Biochemist: The target is a DUF721 domain-containing protein from Bacteroidota: MAQFKRSNEQSMGEALSQWLDRYRLRQGTDNSRVLQAWDEIMGPSVARQTSRKKVENGILVIQLDSAVVRKELLMMKGKIVSSINEHVGRNAIKDVQIF

The starting nanobody, numbered sequentially along its chain, is: EVQLVESGGGLVQAGGSLRLFCAASGFTLSGYYMAWLRQAPGKRREWVADIIAEYTTDYADSVKDRFTISRDNAKNTVSLQMNSLKPEDTAIYFCARSKYGLGRPRPSDEDSYAYWGQGTQVTVSS

Backbone model:
């Protein structure tokens, strides 16, 4: 009775820990695919102008060298988000921020 | 329904210029990659240029500095200004739209394009 109860508690703790590890691994894999998708979708000119890119908390953060290109891409953030997510195959990001 | 109609092709002497137009209907150009591709007789279709915004463009090396892609959002048209034309520029020129707004079409993957025009013939004589 007590050993079974303690075993269930350990099993629940192990399952939660395993679920959390899988969740973090999936997020890391998705983030990597998002960064790769940026280069593939935006093309060589934009990729060369991208001086920094990262994903934080479901947000793709992009730094562009060209102010003109930055202004143009800011006008289509919604299309960027949907294009990246479709390329990855799921809702990997909820927003893009371009500096 | 989405339609793309190319025009402006014709016969021109080497060194000459020609301007192609692509009239789009059924969607707005804003937020989509629009591309020009070409297919010479006996060759594979090759990517020429694409545009997502006025200053966000790319060109194949073979046409860089001679061709200019542009768009007119008010007329919903994409243009290709072709200068210093050479006989090797002879081809059927196609206008195409990306599958998603920013998904760039690739010349060797026809499934990367969602919509195509009928093409317009450009012939450059020696």
């Amino acid at each position: 009775m007590a050993q079974f109860k303690r075993s269930n508690e350990q099993s629940m703790g192990e399952a939660l820990s395993q679920w959390l590890d899988r969740y973090r691994l999936r997020q890391g894999t998705d983030n990597s695919r998002v960064l790769q998708a940026w280069d593939e979708i935006m093309g060589p000119s934009v990729a060369r102008q991208t001086s920094r890119k990262k994903v934080e908390n479901g947000i793709l953060v992009i730094q562009l060298d060209s102010a003109v290109v930055r202004k143009e891409l800011l006008m289509m953030k919604g299309k960027i988000v949907s294009s990246i997510n479709e390329h990855v195959g799921r809702n990997a990001i909820k927003d893009v921020q371009i500096f | 329904e989405v339609q793309l109609v190319e025009s402006g092709g014709g016969l021109v002497q080497a060194g000459g210029s020609l301007r192609l137009f692509c009239a789009a209907s059924g969607f707005t150009l804003s937020g989509y990659y629009m591309a020009w591709l070409r297919q010479a007789p006996g060759k594979r279709r090759e990517w020429v240029a694409d545009i997502i915004a006025e200053y966000t463009t790319d060109y194949a090396d073979s046409v860089k500095d001679r061709f200019t892609i542009s768009r007119d959002n008010a007329k919903n048209t994409v243009s290709l200004q072709m200068n210093s034309l050479k006989p090797e520029d002879t081809a059927i020129y196609f206008c195409a739209r990306s599958k998603y707004g920013l998904g760039r079409p690739r010349p060797s993957d026809e499934d990367s394009y969602a919509y195509w025009g009928q093409g317009t013939q450009v012939t450059v004589s020696s």

Structural biologist: All the structures and outcomes we discuss are computed, not measured.

Biochemist: The first round gives the binder aspartate in place of Ser30, which has no steady partner, and lysine in place of Tyr100, which grazes target Ser83 and Glu86. What happens?

Structural biologist: Predicted affinity rises, so both mutations are kept. Asp30 brushes target Lys79, Lys100 has no lasting contact, and binder Tyr33 lets go of target Met42. These contacts don't explain the gain.

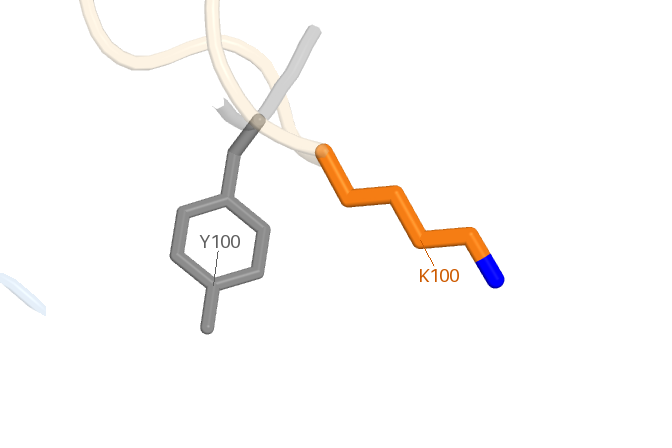
Lysine in place of Tyr100, with the old binder overlaid on the new pose: old side chain gray, new orange, and target residues, blue elsewhere, too distant to draw. Each close-up shows one of several predicted models, with close polar atoms joined by dashes; the discussion ignores those that don't recur across predictions.

Biochemist: Next come aspartate in place of Tyr55, which rests on target Val68 and Glu72, and lysine in place of Leu102, which nestles against target Met76, Lys79 and Ile80.

Structural biologist: Predicted affinity falls sharply, and no reliable pose emerges. Both spots probably disfavor charge, though their effects can't be separated.

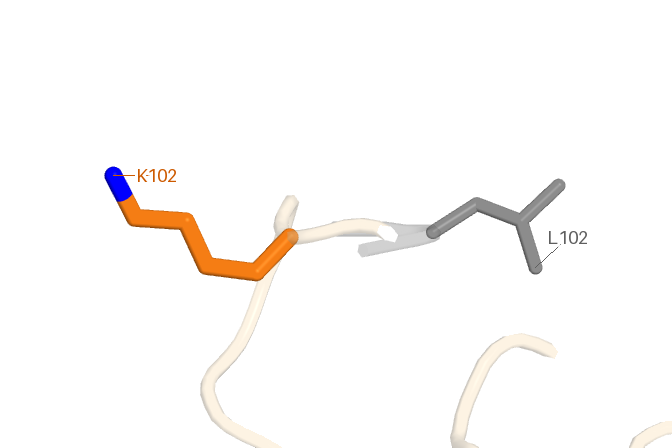
Lysine in place of Leu102, with the old binder overlaid on the new pose and no target residue near enough to draw.

Biochemist: What about serine in place of Glu54 and glutamate in place of Tyr55? Both old backbones hydrogen-bond to target Glu72.

Structural biologist: There is a large fall in predicted affinity, with the docking uncertain. One acid near Glu72 goes, but another replaces a packing ring, plausibly a poor trade.

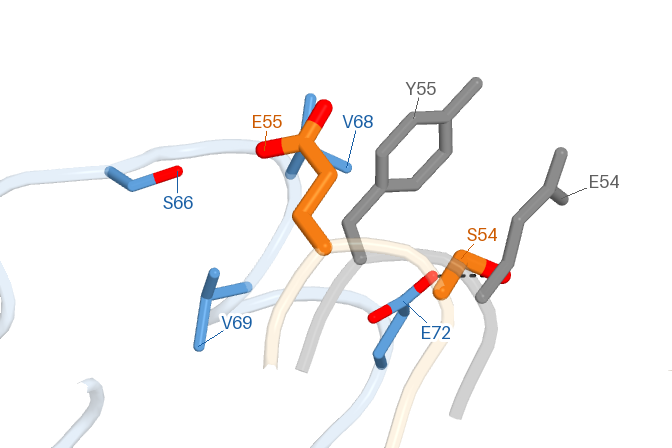
Serine in place of Glu54 and glutamate in place of Tyr55, with target Val68, Val69 and Glu72.

Biochemist: And histidine in place of Ala53, which touches target Glu72, with valine in place of Arg104, which lies against target Ile41 and Gly43?

Structural biologist: Predicted affinity falls steeply. Without a trustworthy pose, crowding by histidine and valine's shorter reach are only guesses.

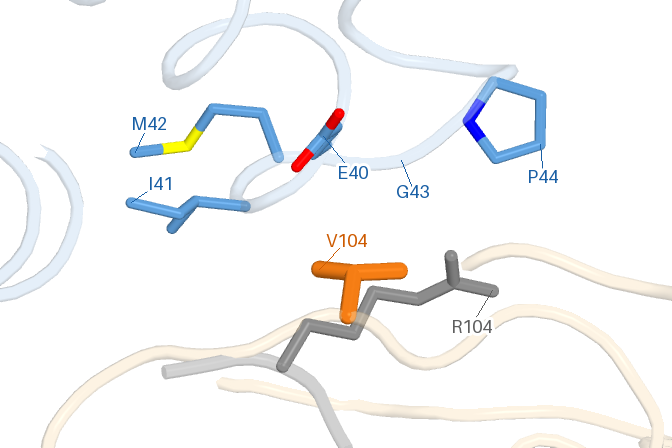
Valine in place of Arg104, with target Glu40 through Pro44.

Biochemist: Now serine in place of Tyr55, the ring on target Val68 and Glu72, and asparagine in place of Asp109, which lacks a steady contact.

Structural biologist: Predicted affinity falls. The binder's placement is unclear, but I suspect the missing ring.

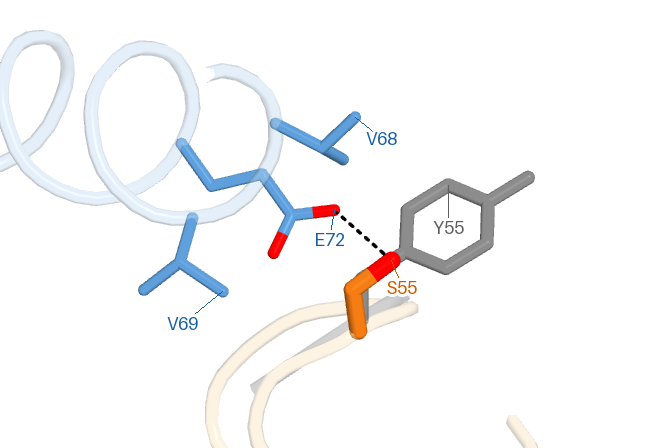
Serine in place of Tyr55, with target Val68, Val69 and Glu72.

Biochemist: How about histidine in place of Leu102, on the target's Met76 and Ile80 patch, and lysine in place of Gly103, which skims target Ser83?

Structural biologist: It falls in predicted affinity, with no dependable pose. The greasy patch may prefer leucine, or lysine may not fit.

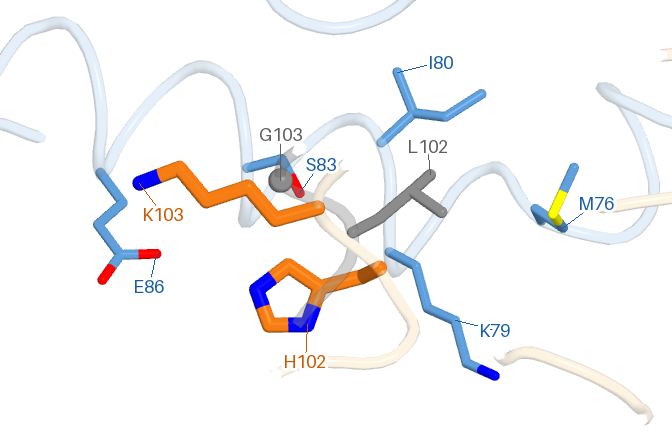
Histidine in place of Leu102 and lysine in place of Gly103, with target Met76, Lys79, Ile80 and Ser83.

Biochemist: Then histidine in place of Tyr55, against target Val68 and Glu72, and methionine in place of Arg104, against target Ile41 and Gly43?

Structural biologist: Predicted affinity rises, making this the best design so far. His55 preserves the ring's contacts and adds a hydrogen bond to Glu72, while Met104 only grazes the target. Binder Lys100 also forms a salt bridge with target Glu86. Either polar contact might help.

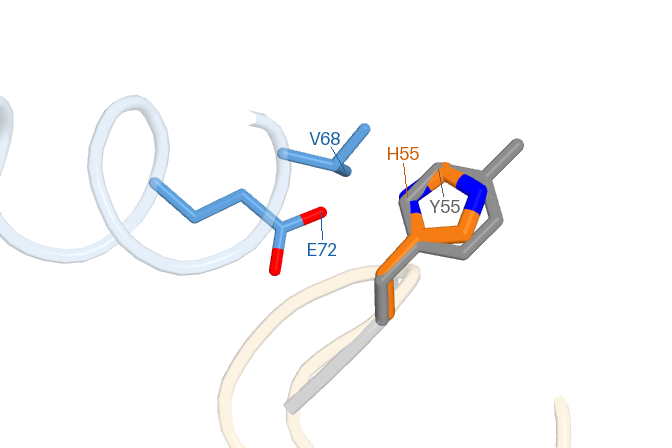
Histidine in place of Tyr55, with target Val68 and Glu72.

Biochemist: Next is serine in place of Asp58, which touches target Pro44 and hydrogen-bonds to the Ser45 backbone, plus isoleucine in place of Leu102, on target Met76, Lys79 and Ile80.

Structural biologist: Predicted affinity falls a long way. Ile102 still covers its patch, but Ser58 retains only Pro44. The lost hydrogen bond may matter, as may isoleucine's different branching.

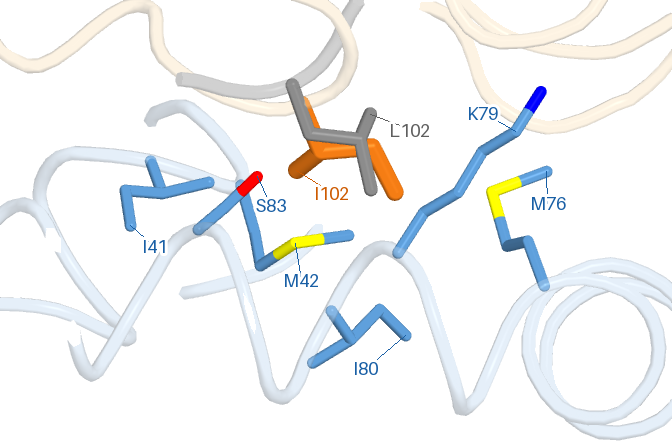
Isoleucine in place of Leu102, with target Ile41, Met76, Lys79, Ile80 and Ser83.

Biochemist: And just leucine in place of Ile52, which leans on target Met76?

Structural biologist: Predicted affinity falls. Leu52 still meets Met76, but contacts shift elsewhere and binder Lys100 loses its salt bridge. Side-chain shape here may influence how the binder sits.

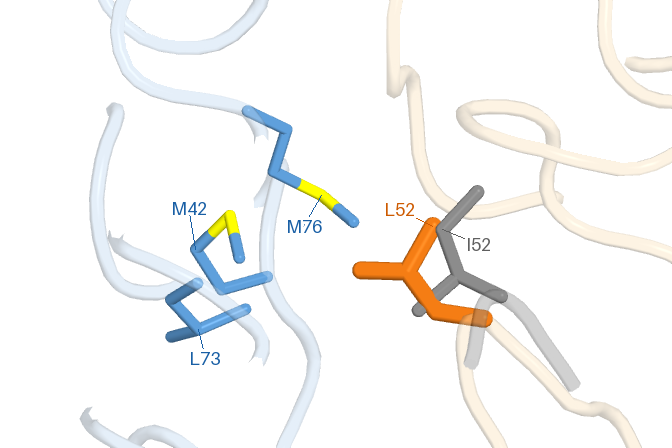
Leucine in place of Ile52, with target Met42, Leu73 and Met76.

Biochemist: What of asparagine in place of Asp58, on target Pro44 and Ser45, with tyrosine in place of Lys100, the partner of target Glu86?

Structural biologist: The fall in predicted affinity is large. Asn58 hydrogen-bonds to the target backbone at Met42 and Ser45, while Tyr100 merely rests on Glu86. Losing the salt bridge seems the likelier cost.

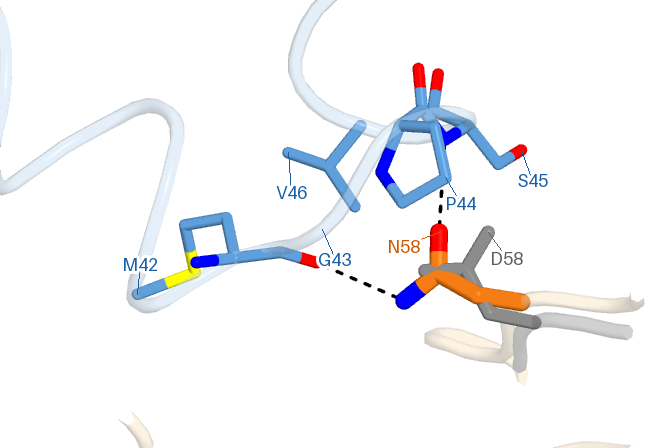
Asparagine in place of Asp58, with target Met42 through Val46.

Biochemist: Now threonine in place of Tyr33, which hydrogen-bonds to the target's Ile41 backbone, and arginine in place of Met104, which brushes target Glu40 and Ile41.

Structural biologist: Predicted affinity rises, and both carry forward. Thr33 has no steady contact, Arg104 lies on target Pro44, and binder Ile52 reaches target Met42. Packing may improve, but neither mutation can take sole credit.

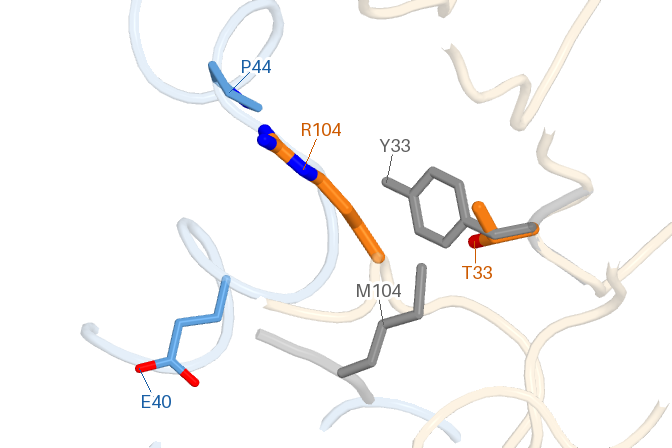
Arginine in place of Met104 and threonine in place of Tyr33, with the old binder overlaid on the new pose and target Glu40 and Pro44 drawn.

Biochemist: What follows from glutamine in place of Gly31, which skims target Lys79, and leucine in place of Arg106, which salt-bridges to target Glu40?

Structural biologist: Predicted affinity holds about level, so neither is kept. Gln31 settles against Lys79 while Leu106 loses contact, and the two may cancel.

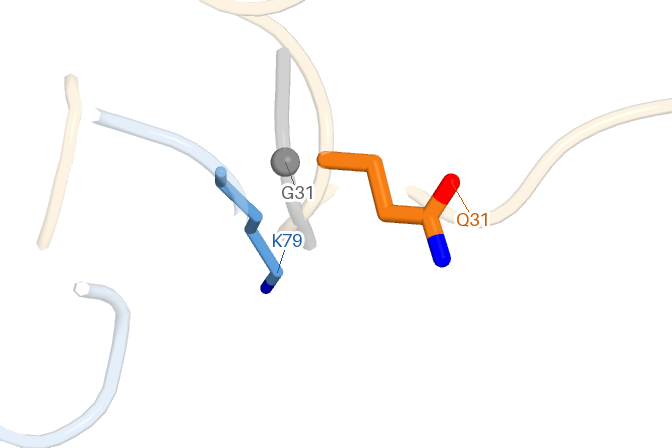
Glutamine in place of Gly31, with target Lys79.

Biochemist: And tyrosine in place of His55, which sits on target Val68 and hydrogen-bonds to Glu72?

Structural biologist: Predicted affinity is essentially unchanged, and His55 stays. Tyrosine packs similarly without the side-chain hydrogen bond, suggesting that bond adds little here.

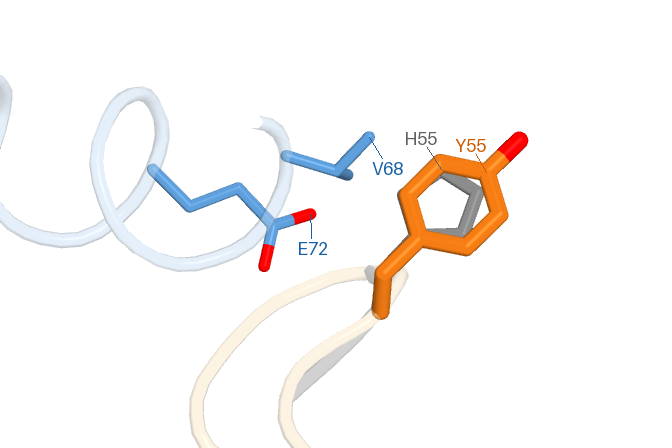
Tyrosine in place of His55, with target Val68 and Glu72.

Biochemist: This round has asparagine in place of Glu54, whose charge lies near target Glu72, and tryptophan in place of Thr56, which hydrogen-bonds to that same glutamate.

Structural biologist: Predicted affinity falls heavily. Asn54 scarcely meets Glu72, and Trp56 spreads over target Met42, Val46, Leu73 and Met76 but forfeits threonine's side-chain bond. That loss, or the bulk, may outweigh the added packing.

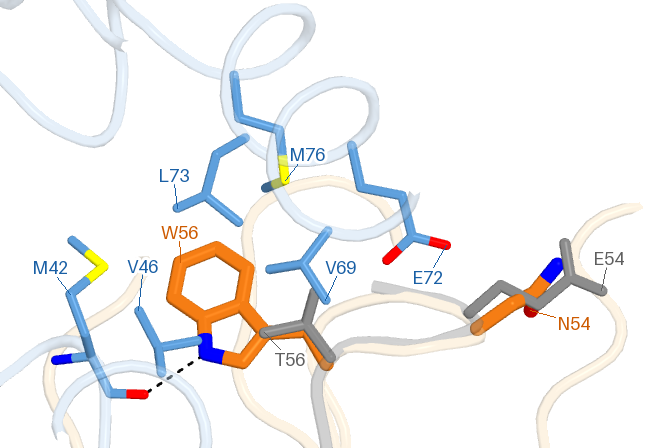
Tryptophan in place of Thr56 and asparagine in place of Glu54, with target Met42, Val46, Glu72, Leu73 and Met76.

Biochemist: What about asparagine in place of Asp58 by itself? The aspartate now lies along target Gly43, Pro44 and Ser45.

Structural biologist: Predicted affinity rises, and the mutation is kept. Asn58 holds the Ser45 backbone bond and adds one to target Met42, probably because its amide can donate to a carbonyl. Binder Trp47 and Arg104 gain packing too. That points to Tyr100 as the problem in the earlier pairing, although the background differs.

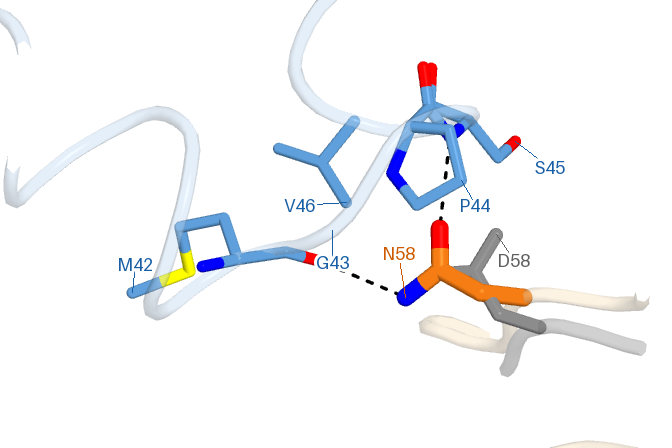
Asparagine in place of Asp58, with target Met42 through Val46.

Biochemist: And glutamine in place of Gly31 with tyrosine in place of Thr57? The old residues lightly touch target Lys79 and Ser45, respectively.

Structural biologist: Against the best design so far, predicted affinity falls. Both contacts remain glancing, leaving the cause unclear.

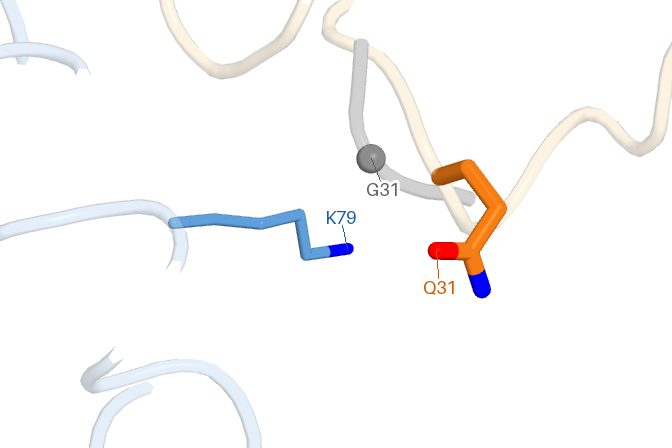
Glutamine in place of Gly31, with target Lys79.

Biochemist: Then phenylalanine in place of Asn58, bonded to the target backbone at Met42 and Ser45, and glutamine in place of Arg104, bonded to it at Glu40?

Structural biologist: Predicted affinity falls sharply, and the pose is unresolved. Phenylalanine cannot make asparagine's hydrogen bonds, a plausible cause, though glutamine may contribute.

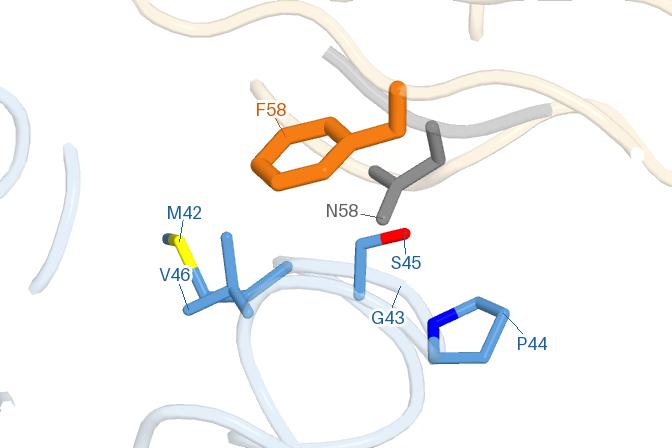
Phenylalanine in place of Asn58, with target Met42 through Val46.

Biochemist: Which design ranks highest overall?

Structural biologist: The one with Asp30, Thr33, His55, Asn58 and Lys100, whose predicted affinity is far above the start's: EVQLVESGGGLVQAGGSLRLFCAASGFTLDGYTMAWLRQAPGKRREWVADIIAEHTTNYADSVKDRFTISRDNAKNTVSLQMNSLKPEDTAIYFCARSKKGLGRPRPSDEDSYAYWGQGTQVTVSS

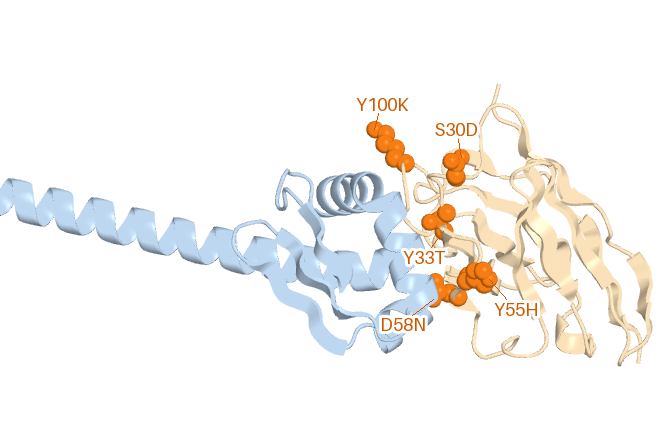
The final complex, target pale blue and binder pale orange, with side chains that differ from the start as orange spheres.

Biochemist: So what does this target want from a binder?

Structural biologist: The predictions favor a ring at binder position 55, histidine or tyrosine, against target Val68 and Glu72, with binder Thr56 hydrogen-bonding to that glutamate. They favor asparagine at 58 for the target backbone at Met42 and Ser45, and leucine at 102 for target Met76, Lys79 and Ile80. In support, isoleucine at 52 meets target Met42, lysine at 100 pairs with target Glu86, and arginine at 104 lies along target Glu40, Ile41 and Gly43.

They disfavor leucine at 52, acids or serine at 55, tryptophan at 56, serine or phenylalanine at 58, and polar residues at 102. All but the first of those warnings come from paired mutations, so treat them as tentative.